Target, lactoylglutathione lyase from Chloroflexota: MKLAGITRTVADIEKSKRFYEDLLGFEADAYFTPTHWQSYKVQEGVFFAVGEEPGSTNEVAFAVDDIEALWLRVRDQAEVVSPLEKTPWGTYRFVIRDPDGHLLSFGQESS

Starting minibinder, 76 residues: SLGYYFFFDLLMSLSKAKTKEEMEALKEKLAEYYKEVNPDDDDPVEVVVTEDGNKVKATAKDSDGKVVMEMIKNLN

In silico complex, binder last:
Amino acid sequence: MKLAGITRTVADIEKSKRFYEDLLGFEADAYFTPTHWQSYKVQEGVFFAVGEEPGSTNEVAFAVDDIEALWLRVRDQAEVVSPLEKTPWGTYRFVIRDPDGHLLSFGQESS
Amino acid sequence: SLGYYFFFDLLMSLSKAKTKEEMEALKEKLAEYYKEVNPDDDDPVEVVVTEDGNKVKATAKDSDGKVVMEMIKNLN
């Protein structure tokens, strides 16, 4: 299992970009307009990002080697936000909420 | 909203992309994400990858030429 990245939800993407870029000096990596999602160059292969959405949460994403085994282990014991499914793009993924209300997403490339 | 976990595969790929060619490889995936998020929209999108200095952009446009989605990657 590898950490894929972290997205923090923020209320105002422009205010957050000023904080992370101008104050903290983080280097912008990628921007995805549909969700106002801005990632930063903090570690190769791992994203640290902010995304504009109401509320204040953290979403942590993991790349897993055997997602079916993990799903079978957790499906009846965790708060499931999205059950295991194959996306149209060939990824198997599920999302759970930890005891503090933070989202954990798990993904595996198919075949 | 539901958007962020739909983007897991795309965000992983975008995070790993280091070249214009790798951004080009994401064009179809970006178009598929648009259709998945907008299932009632029959208007096809065209994705064009452009390079400006150290920035590479994958821009999705509808049939009217309106930009509906964009991925912007800052290369080293």
């Amino acid at each position: 299992m590898k950490l894929a990245g972290i997205t923090r939800t923020v209320a105002d993407i422009e205010k957050s970009k000023r904080f992370y870029e101008d104050l903290l000096g983080f280097e912008a990596d990628a921007y995805f307009t549909p969700t106002h999602w801005q990632s930063y160059k903090v570690q190769e292969g791992v994203f640290f990002a902010v995304g504009e959405e109401p509320g204040s949460t953290n979403e942590v994403a993991f790349a897993v080697d055997d997602i079916e085994a993990l799903w079978l282990r957790v499906r009846d014991q965790a708060e499931v936000v999205s059950p295991l499914e194959k996306t149209p793009w060939g990824t198997y993924r599920f999302v759970i909420r930890d005891p503090d209300g933070h989202l954990l997403s798990f993904g595996q490339e198919s075949s | 909203s539901l958007g962020y976990y739909f983007f897991f595969d795309l965000l992983m790929s975008l995070s790993k992309a280091k070249t214009k060619e790798e951004m080009e490889a994401l064009k179809e995936k970006l178009a598929e994400y648009y259709k998945e998020v907008n299932p009632d929209d029959d208007d096809p999108v065209e994705v064009v990858v452009t390079e400006d200095g150290n920035k590479v952009k994958a821009t999705a446009k509808d049939s009217d030429g309106k930009v509906v989605m964009e991925m912007i990657k800052n290369l080293n």

The site was mostly β-strands and their adjoining loops. The binder's first helix lay across it, with Phe7, Leu10 and Leu11 against target Phe32 or Trp37, and Phe8 among target Ala4, Ala61, Phe62 and Arg93. The second helix reached target Trp89, and the third strand made backbone hydrogen bonds with target Asp29, Tyr31 and Thr33.

All structures and outcomes here came from structure prediction, and no binding was measured. Each step was compared with the parent sequence, meaning the best design up to that point.

## Step 1: S15Q, K18M, L30Y

Predicted binding was greatly reduced by S15Q, K18M and L30Y. In the parent, Ser15 on the first helix touched target Phe47, loop residue Lys18 formed a salt bridge with target Glu44, and Leu30 on the second helix met target Phe32. The variant could not be placed reliably, so crowding by the larger side chains was only a guess.

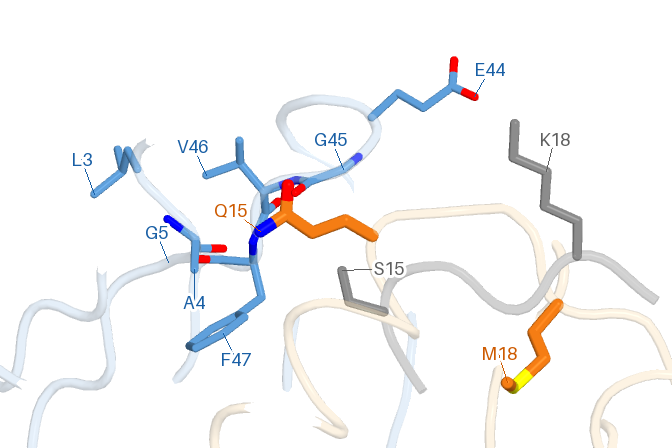
S15Q and K18M laid onto the parent pose, with old side chains gray, new ones orange, and target residues including Glu44 and Phe47 blue. Throughout, dashed lines are the polar contacts of just the one model drawn; the text follows the consensus of the predictions, so the two can differ.

## Step 2: L10I, K18R, E36Q

The combination of L10I, K18R and E36Q was computed to be strongly unfavorable. The binder shifted, and its position 10 moved from target Phe32 to Trp89. Arg18 kept the positive charge but not the salt bridge, while Gln36 on the second helix retained only target Pro88. No single mutation could be blamed.

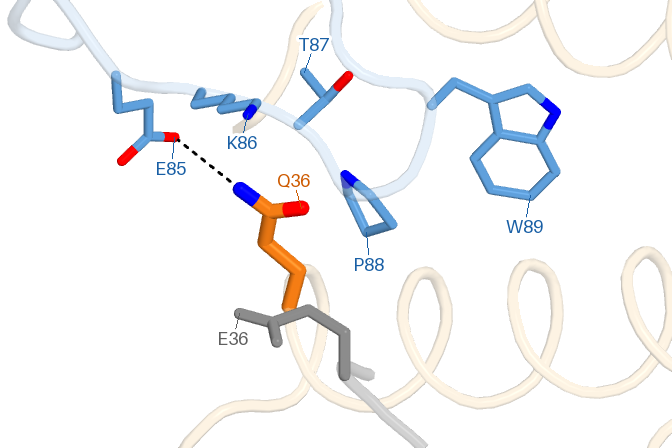
E36Q beside target Pro88 and Trp89.

## Step 3: F8G, K29L, E32A

With F8G, K29L and E32A, predicted affinity fell. Gly8 only grazed the surface that the phenyl ring had covered, although Leu29 and Ala32 on the second helix both lay against target Trp89. Glycine removes hydrophobic bulk and tends to loosen helices, making F8G the likeliest cause.

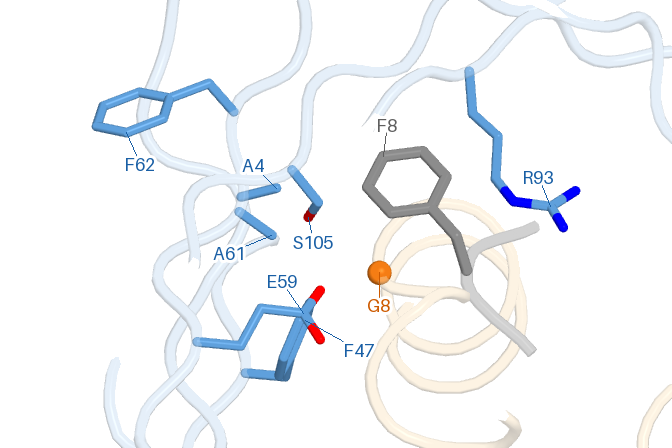
F8G among target Ala4, Ala61, Phe62 and Arg93.

## Step 4: M12Y, S13D, A25K

The modelled interface improved with M12Y, S13D and A25K, and this variant became the parent sequence. On the first helix, Tyr12 kept methionine's contact with target Ala4 and added Phe47, which binder Phe7 now reached too. Asp13 came near the like charge of target Glu109, and Lys25 on the second helix made no lasting contact. The added aromatic packing was the most plausible benefit, though it was not tested alone.

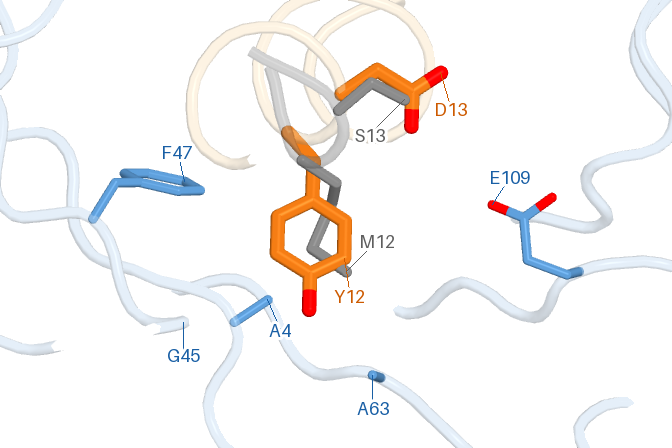
M12Y and S13D near target Ala4, Phe47 and Glu109.

## Step 5: L2N, L14I, K18N

Predicted binding was essentially unchanged by L2N, L14I and K18N, so the parent was kept. Position 2, in the binder's opening loop, stayed free, and position 14 on the first helix exchanged target Ala30 for Phe32. Asn18 gave up the salt bridge to target Glu44, suggesting that it was dispensable or that new packing made up for it.

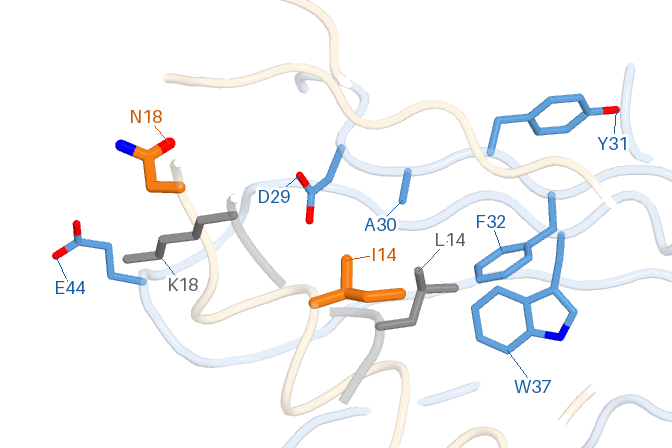
L14I and K18N with target Ala30, Phe32 and Glu44.

## Step 6: L2H, L11F, L30W

L2H, L11F and L30W had a large negative predicted effect. His2 remained off the target, and Phe11 touched target Phe32 and Trp37 just as leucine had. Trp30, however, lost the contact with target Phe32. Two enlarged side chains may have been too much for the space around that ring.

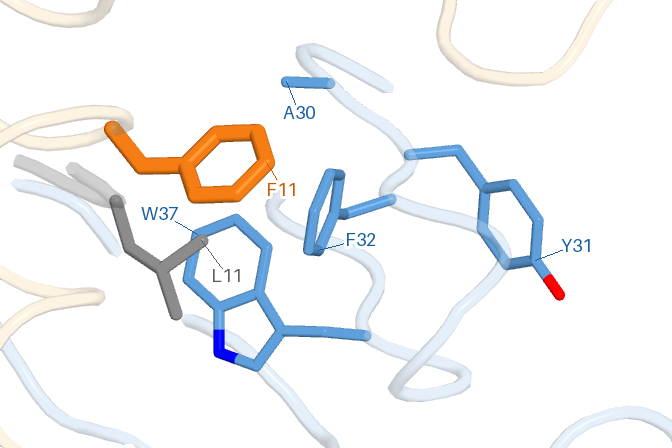
L11F next to target Phe32 and Trp37.

## Step 7: F8Y, Y12W, K73R

Predicted affinity fell sharply after F8Y, Y12W and K73R. The parent's Phe8 and Tyr12 had flanked target Ala4, and Lys73 on the third strand had paired with target Asp29. Each mutation preserved aromatic character or charge while adding bulk, yet no dependable binding mode emerged to show which one mattered.

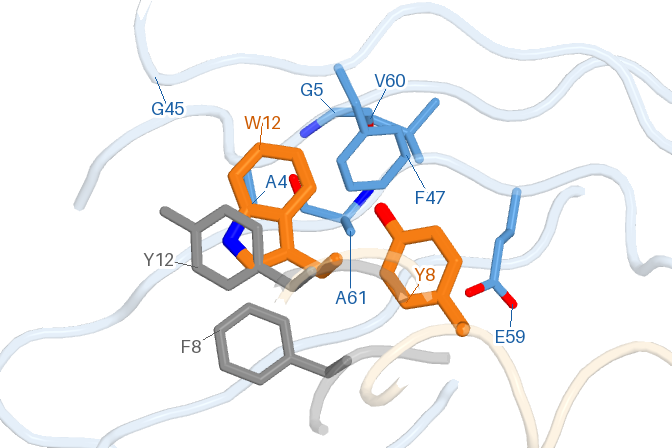
F8Y and Y12W laid onto the parent pose near target Ala4, Phe47 and Glu59.

## Step 8: F6W, S15D, Y33F

Under F6W, S15D and Y33F, the modelled interface deteriorated markedly. Loop position 6, which had only brushed target Arg93, now rested on target Pro88 and Trp89. Asp15 traded target Phe47 for Gly45 and approached target Asp29, where repulsion was plausible. On the second helix, Phe33 lost tyrosine's contacts with target Phe32 and Pro34.

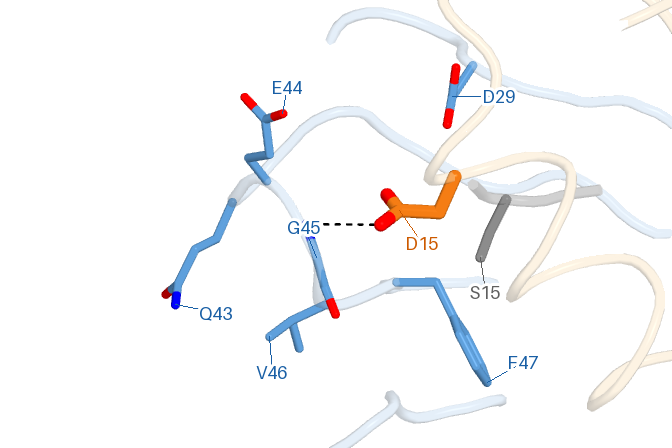
S15D near target Asp29, Gly45 and Phe47.

## Step 9: L14I, K18M, E32K

L14I, K18M and E32K were computed to be highly unfavorable. Ile14 and Met18 barely reached their former partners, target Ala30 and Glu44. Lys32 stayed on target Trp89 and hydrogen-bonded to the neighboring Pro88 backbone. Step 5 had tolerated Ile14 and loss of the salt bridge, which cast suspicion on Lys32 or the methionine itself, but the contacts gave no clear explanation.

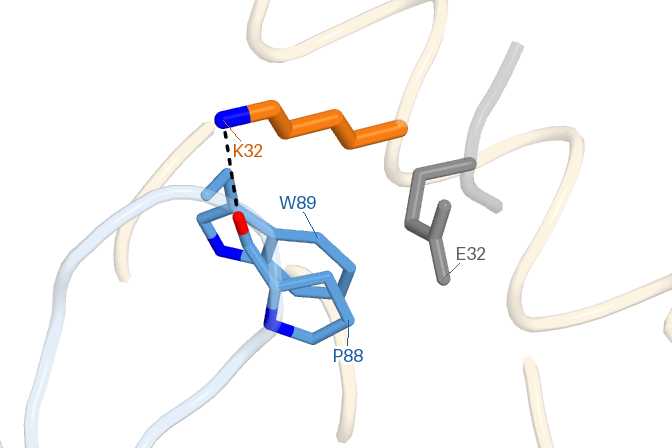
E32K beside target Pro88 and Trp89.

## Step 10: F8Y, E28L, K73M

Predicted binding was much reduced with F8Y, E28L and K73M, and the binder's placement became uncertain. Glu28 on the second helix had touched target Trp89, and Met73 could not replace lysine's ion pair with target Asp29. A hydroxyl might also have fitted poorly at binder position 8, but as in step 7, Lys73 changed alongside it.

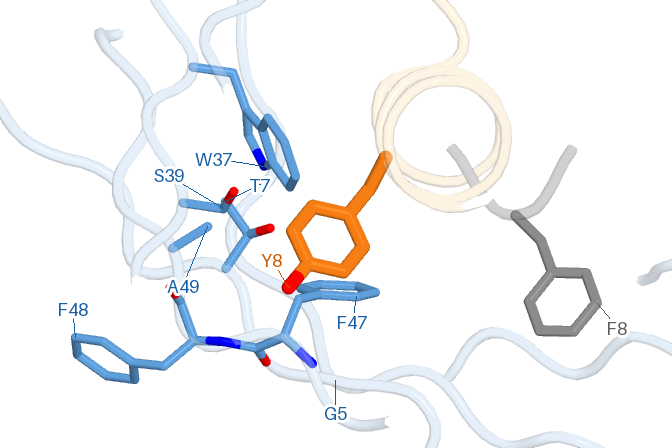
F8Y laid onto the parent pose near target Thr7, Trp37 and Phe47.

## Step 11: Y12Q, K18H, E70V

The predicted effect of Y12Q, K18H and E70V was strongly negative. The binder moved, Gln12 lost target Ala4 and Phe47, and His18 lost target Glu44. Val70 on the third strand kept the hydrogen bonds to target Thr33, which needed only its backbone. The result was consistent with a useful role for the Tyr12 ring.

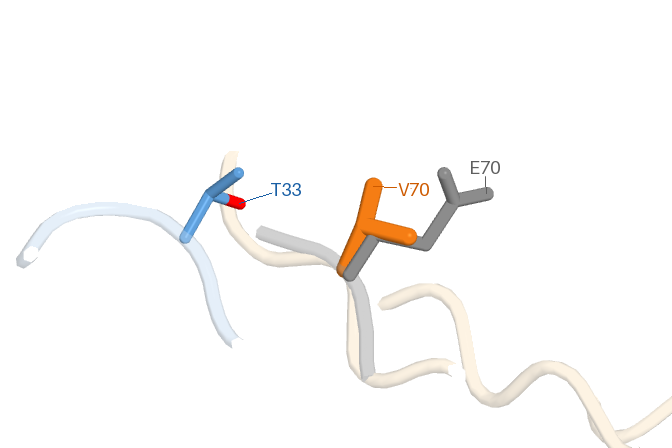
E70V alongside target Thr33.

## Step 12: L2I, F7Y, E28R

After L2I, F7Y and E28R, predicted affinity fell steeply. In the parent, Leu2 had been free, Glu28 had met target Trp89, and Phe7 had nestled among target Thr7, Trp37, Phe47, Glu59 and Ala61. That enclosure may have left little room for a hydroxyl, but there was no trustworthy pose to check.

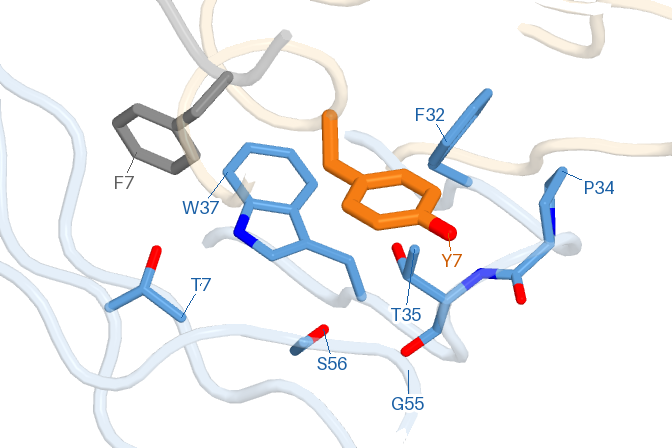
F7Y laid onto the parent pose near target Thr7, Phe32 and Trp37.

## Step 13: Y5R, D9Q, K29L

Predicted affinity rose with Y5R, D9Q and K29L, and all three were carried into the parent sequence. Loop position 5 left target Val95 and Leu103 to form a salt bridge with target Glu85. Gln9 gave up aspartate's ion pair with target Arg93, stayed against Thr91 and hydrogen-bonded to the target backbone at Tyr92. Leu29 only skimmed target Trp89.

The pose shifted as well, returning Phe7 to target Phe32 and Thr35 and setting Phe8 against target Glu59, Val95 and Leu103. The new polar pairings may have favored this seating.

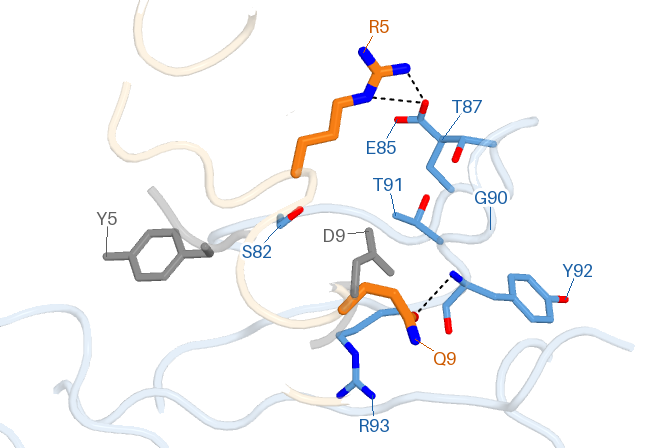
Y5R and D9Q near target Glu85, Thr91 and Tyr92, with the old binder laid onto the new pose.

## Step 14: L2W, F7W, E32D

The modelled interface deteriorated badly with L2W, F7W and E32D. Trp2 remained peripheral, Trp7 swapped target Phe32 for Thr7, and the shorter Asp32 hardly reached target Trp89. Binder Gln9 and Tyr12 also lost their hydrogen bonds to target Tyr92 and Glu109, perhaps because the larger ring at position 7 nudged the helix.

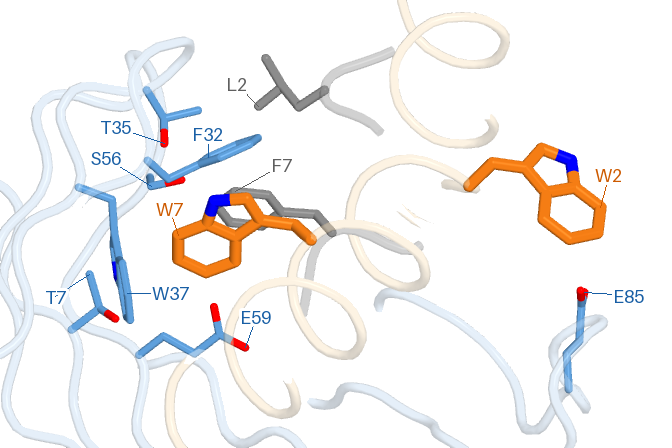
F7W and L2W with target Thr7, Phe32, Thr35 and Glu85.

## Step 15: E28M, Y33L, K73P

E28M, Y33L and K73P were computed to be very unfavorable, leaving no reliable complex. Glu28 had been marginal in this parent, whereas Tyr33 had leaned on target Phe32 and Lys73 had paired with target Asp29. Proline removed that charge and could also have distorted the strand bonded to the target's backbone.

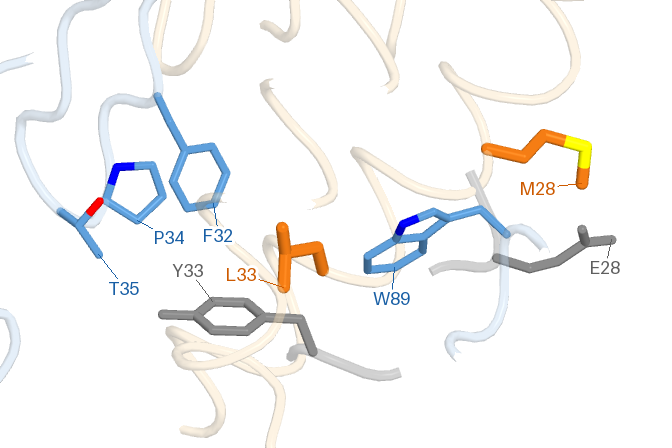
Y33L and E28M near target Phe32 and Trp89.

## Step 16: Y4K, Y33K, L75I

Y4K, Y33K and L75I greatly reduced predicted binding. Loop position 4 moved from target Val81 to Thr57, Lys33 scarcely met target Phe32, and Ile75 in the tail lost a faint contact with target Lys41. Binder Phe8 also came away from target Glu59, Val95 and Leu103. Flexible, charged lysines were probably poor substitutes for the rings.

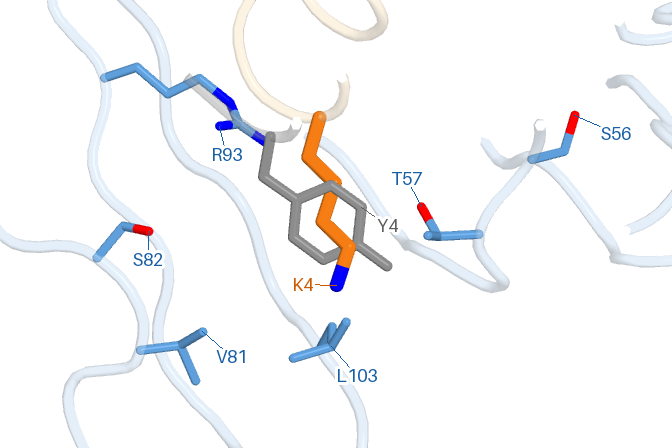
Y4K near target Thr57 and Val81.

## Step 17: L11V, S15A, E32A

For L11V, S15A and E32A, the predicted effect was large and negative. Val11 kept target Trp37 but lost Phe32, Ala15 still touched target Phe47, and Ala32 retained little contact with target Trp89. Binder Tyr12 also lost target Phe47. Shrinking three side chains apparently left the interface underpacked.

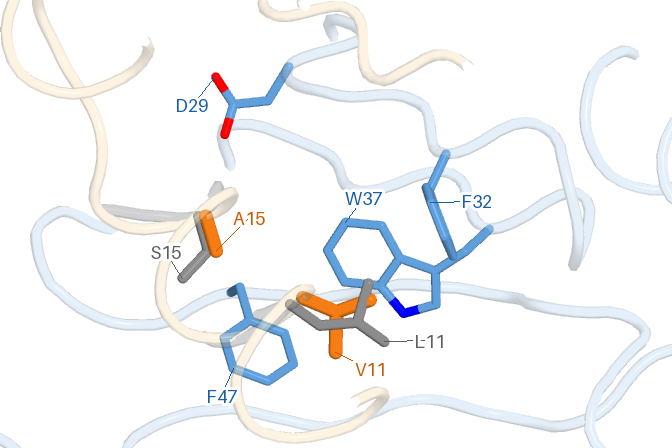
S15A and L11V with target Phe32, Trp37 and Phe47.

## The resulting design

The best design came from step 13 and carried Y5R, D9Q, M12Y, S13D, A25K and K29L. Its predicted binding was greatly improved over the start, and its interface was modelled with confidence.

Final sequence: SLGYRFFFQLLYDLSKAKTKEEMEKLKELLAEYYKEVNPDDDDPVEVVVTEDGNKVKATAKDSDGKVVMEMIKNLN

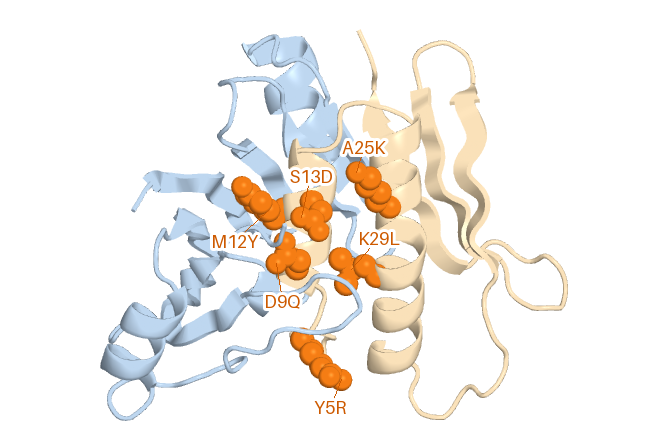
The whole final complex, with the target pale blue, the binder pale orange, and side chains that differ from the start as orange spheres.

Because mutations came in threes, preferences at single positions remained inferences. The predictions favored a closely fitted hydrophobic face. Binder Phe7, Leu10, Leu11, Leu30, Tyr33 and Met71 surrounded target Phe32, while Phe8 covered target Val95 and Leu103. An aromatic Tyr12 and a small, neutral Ser15 met target Phe47, and Glu32 was long enough to rest on target Trp89.

Around that core, they favored backbone pairing through binder residues 70, 72 and 74, positive side chains at 5 and 73 facing target Glu85 and Asp29, and a hydrogen-bonding side chain at 9. The Lys18 salt bridge looked less essential, since one variant lost it without a predicted penalty.

The changes to avoid, by these predictions, were removing the rings at binder positions 8, 12 or 33, enlarging those at 7 or 8, putting aromatics at 11 or 30, and replacing Ser15, Glu32 or Lys73. Even conservative swaps on this face appeared in strongly unfavorable variants, so side-chain shape seemed to matter as much as hydrophobicity.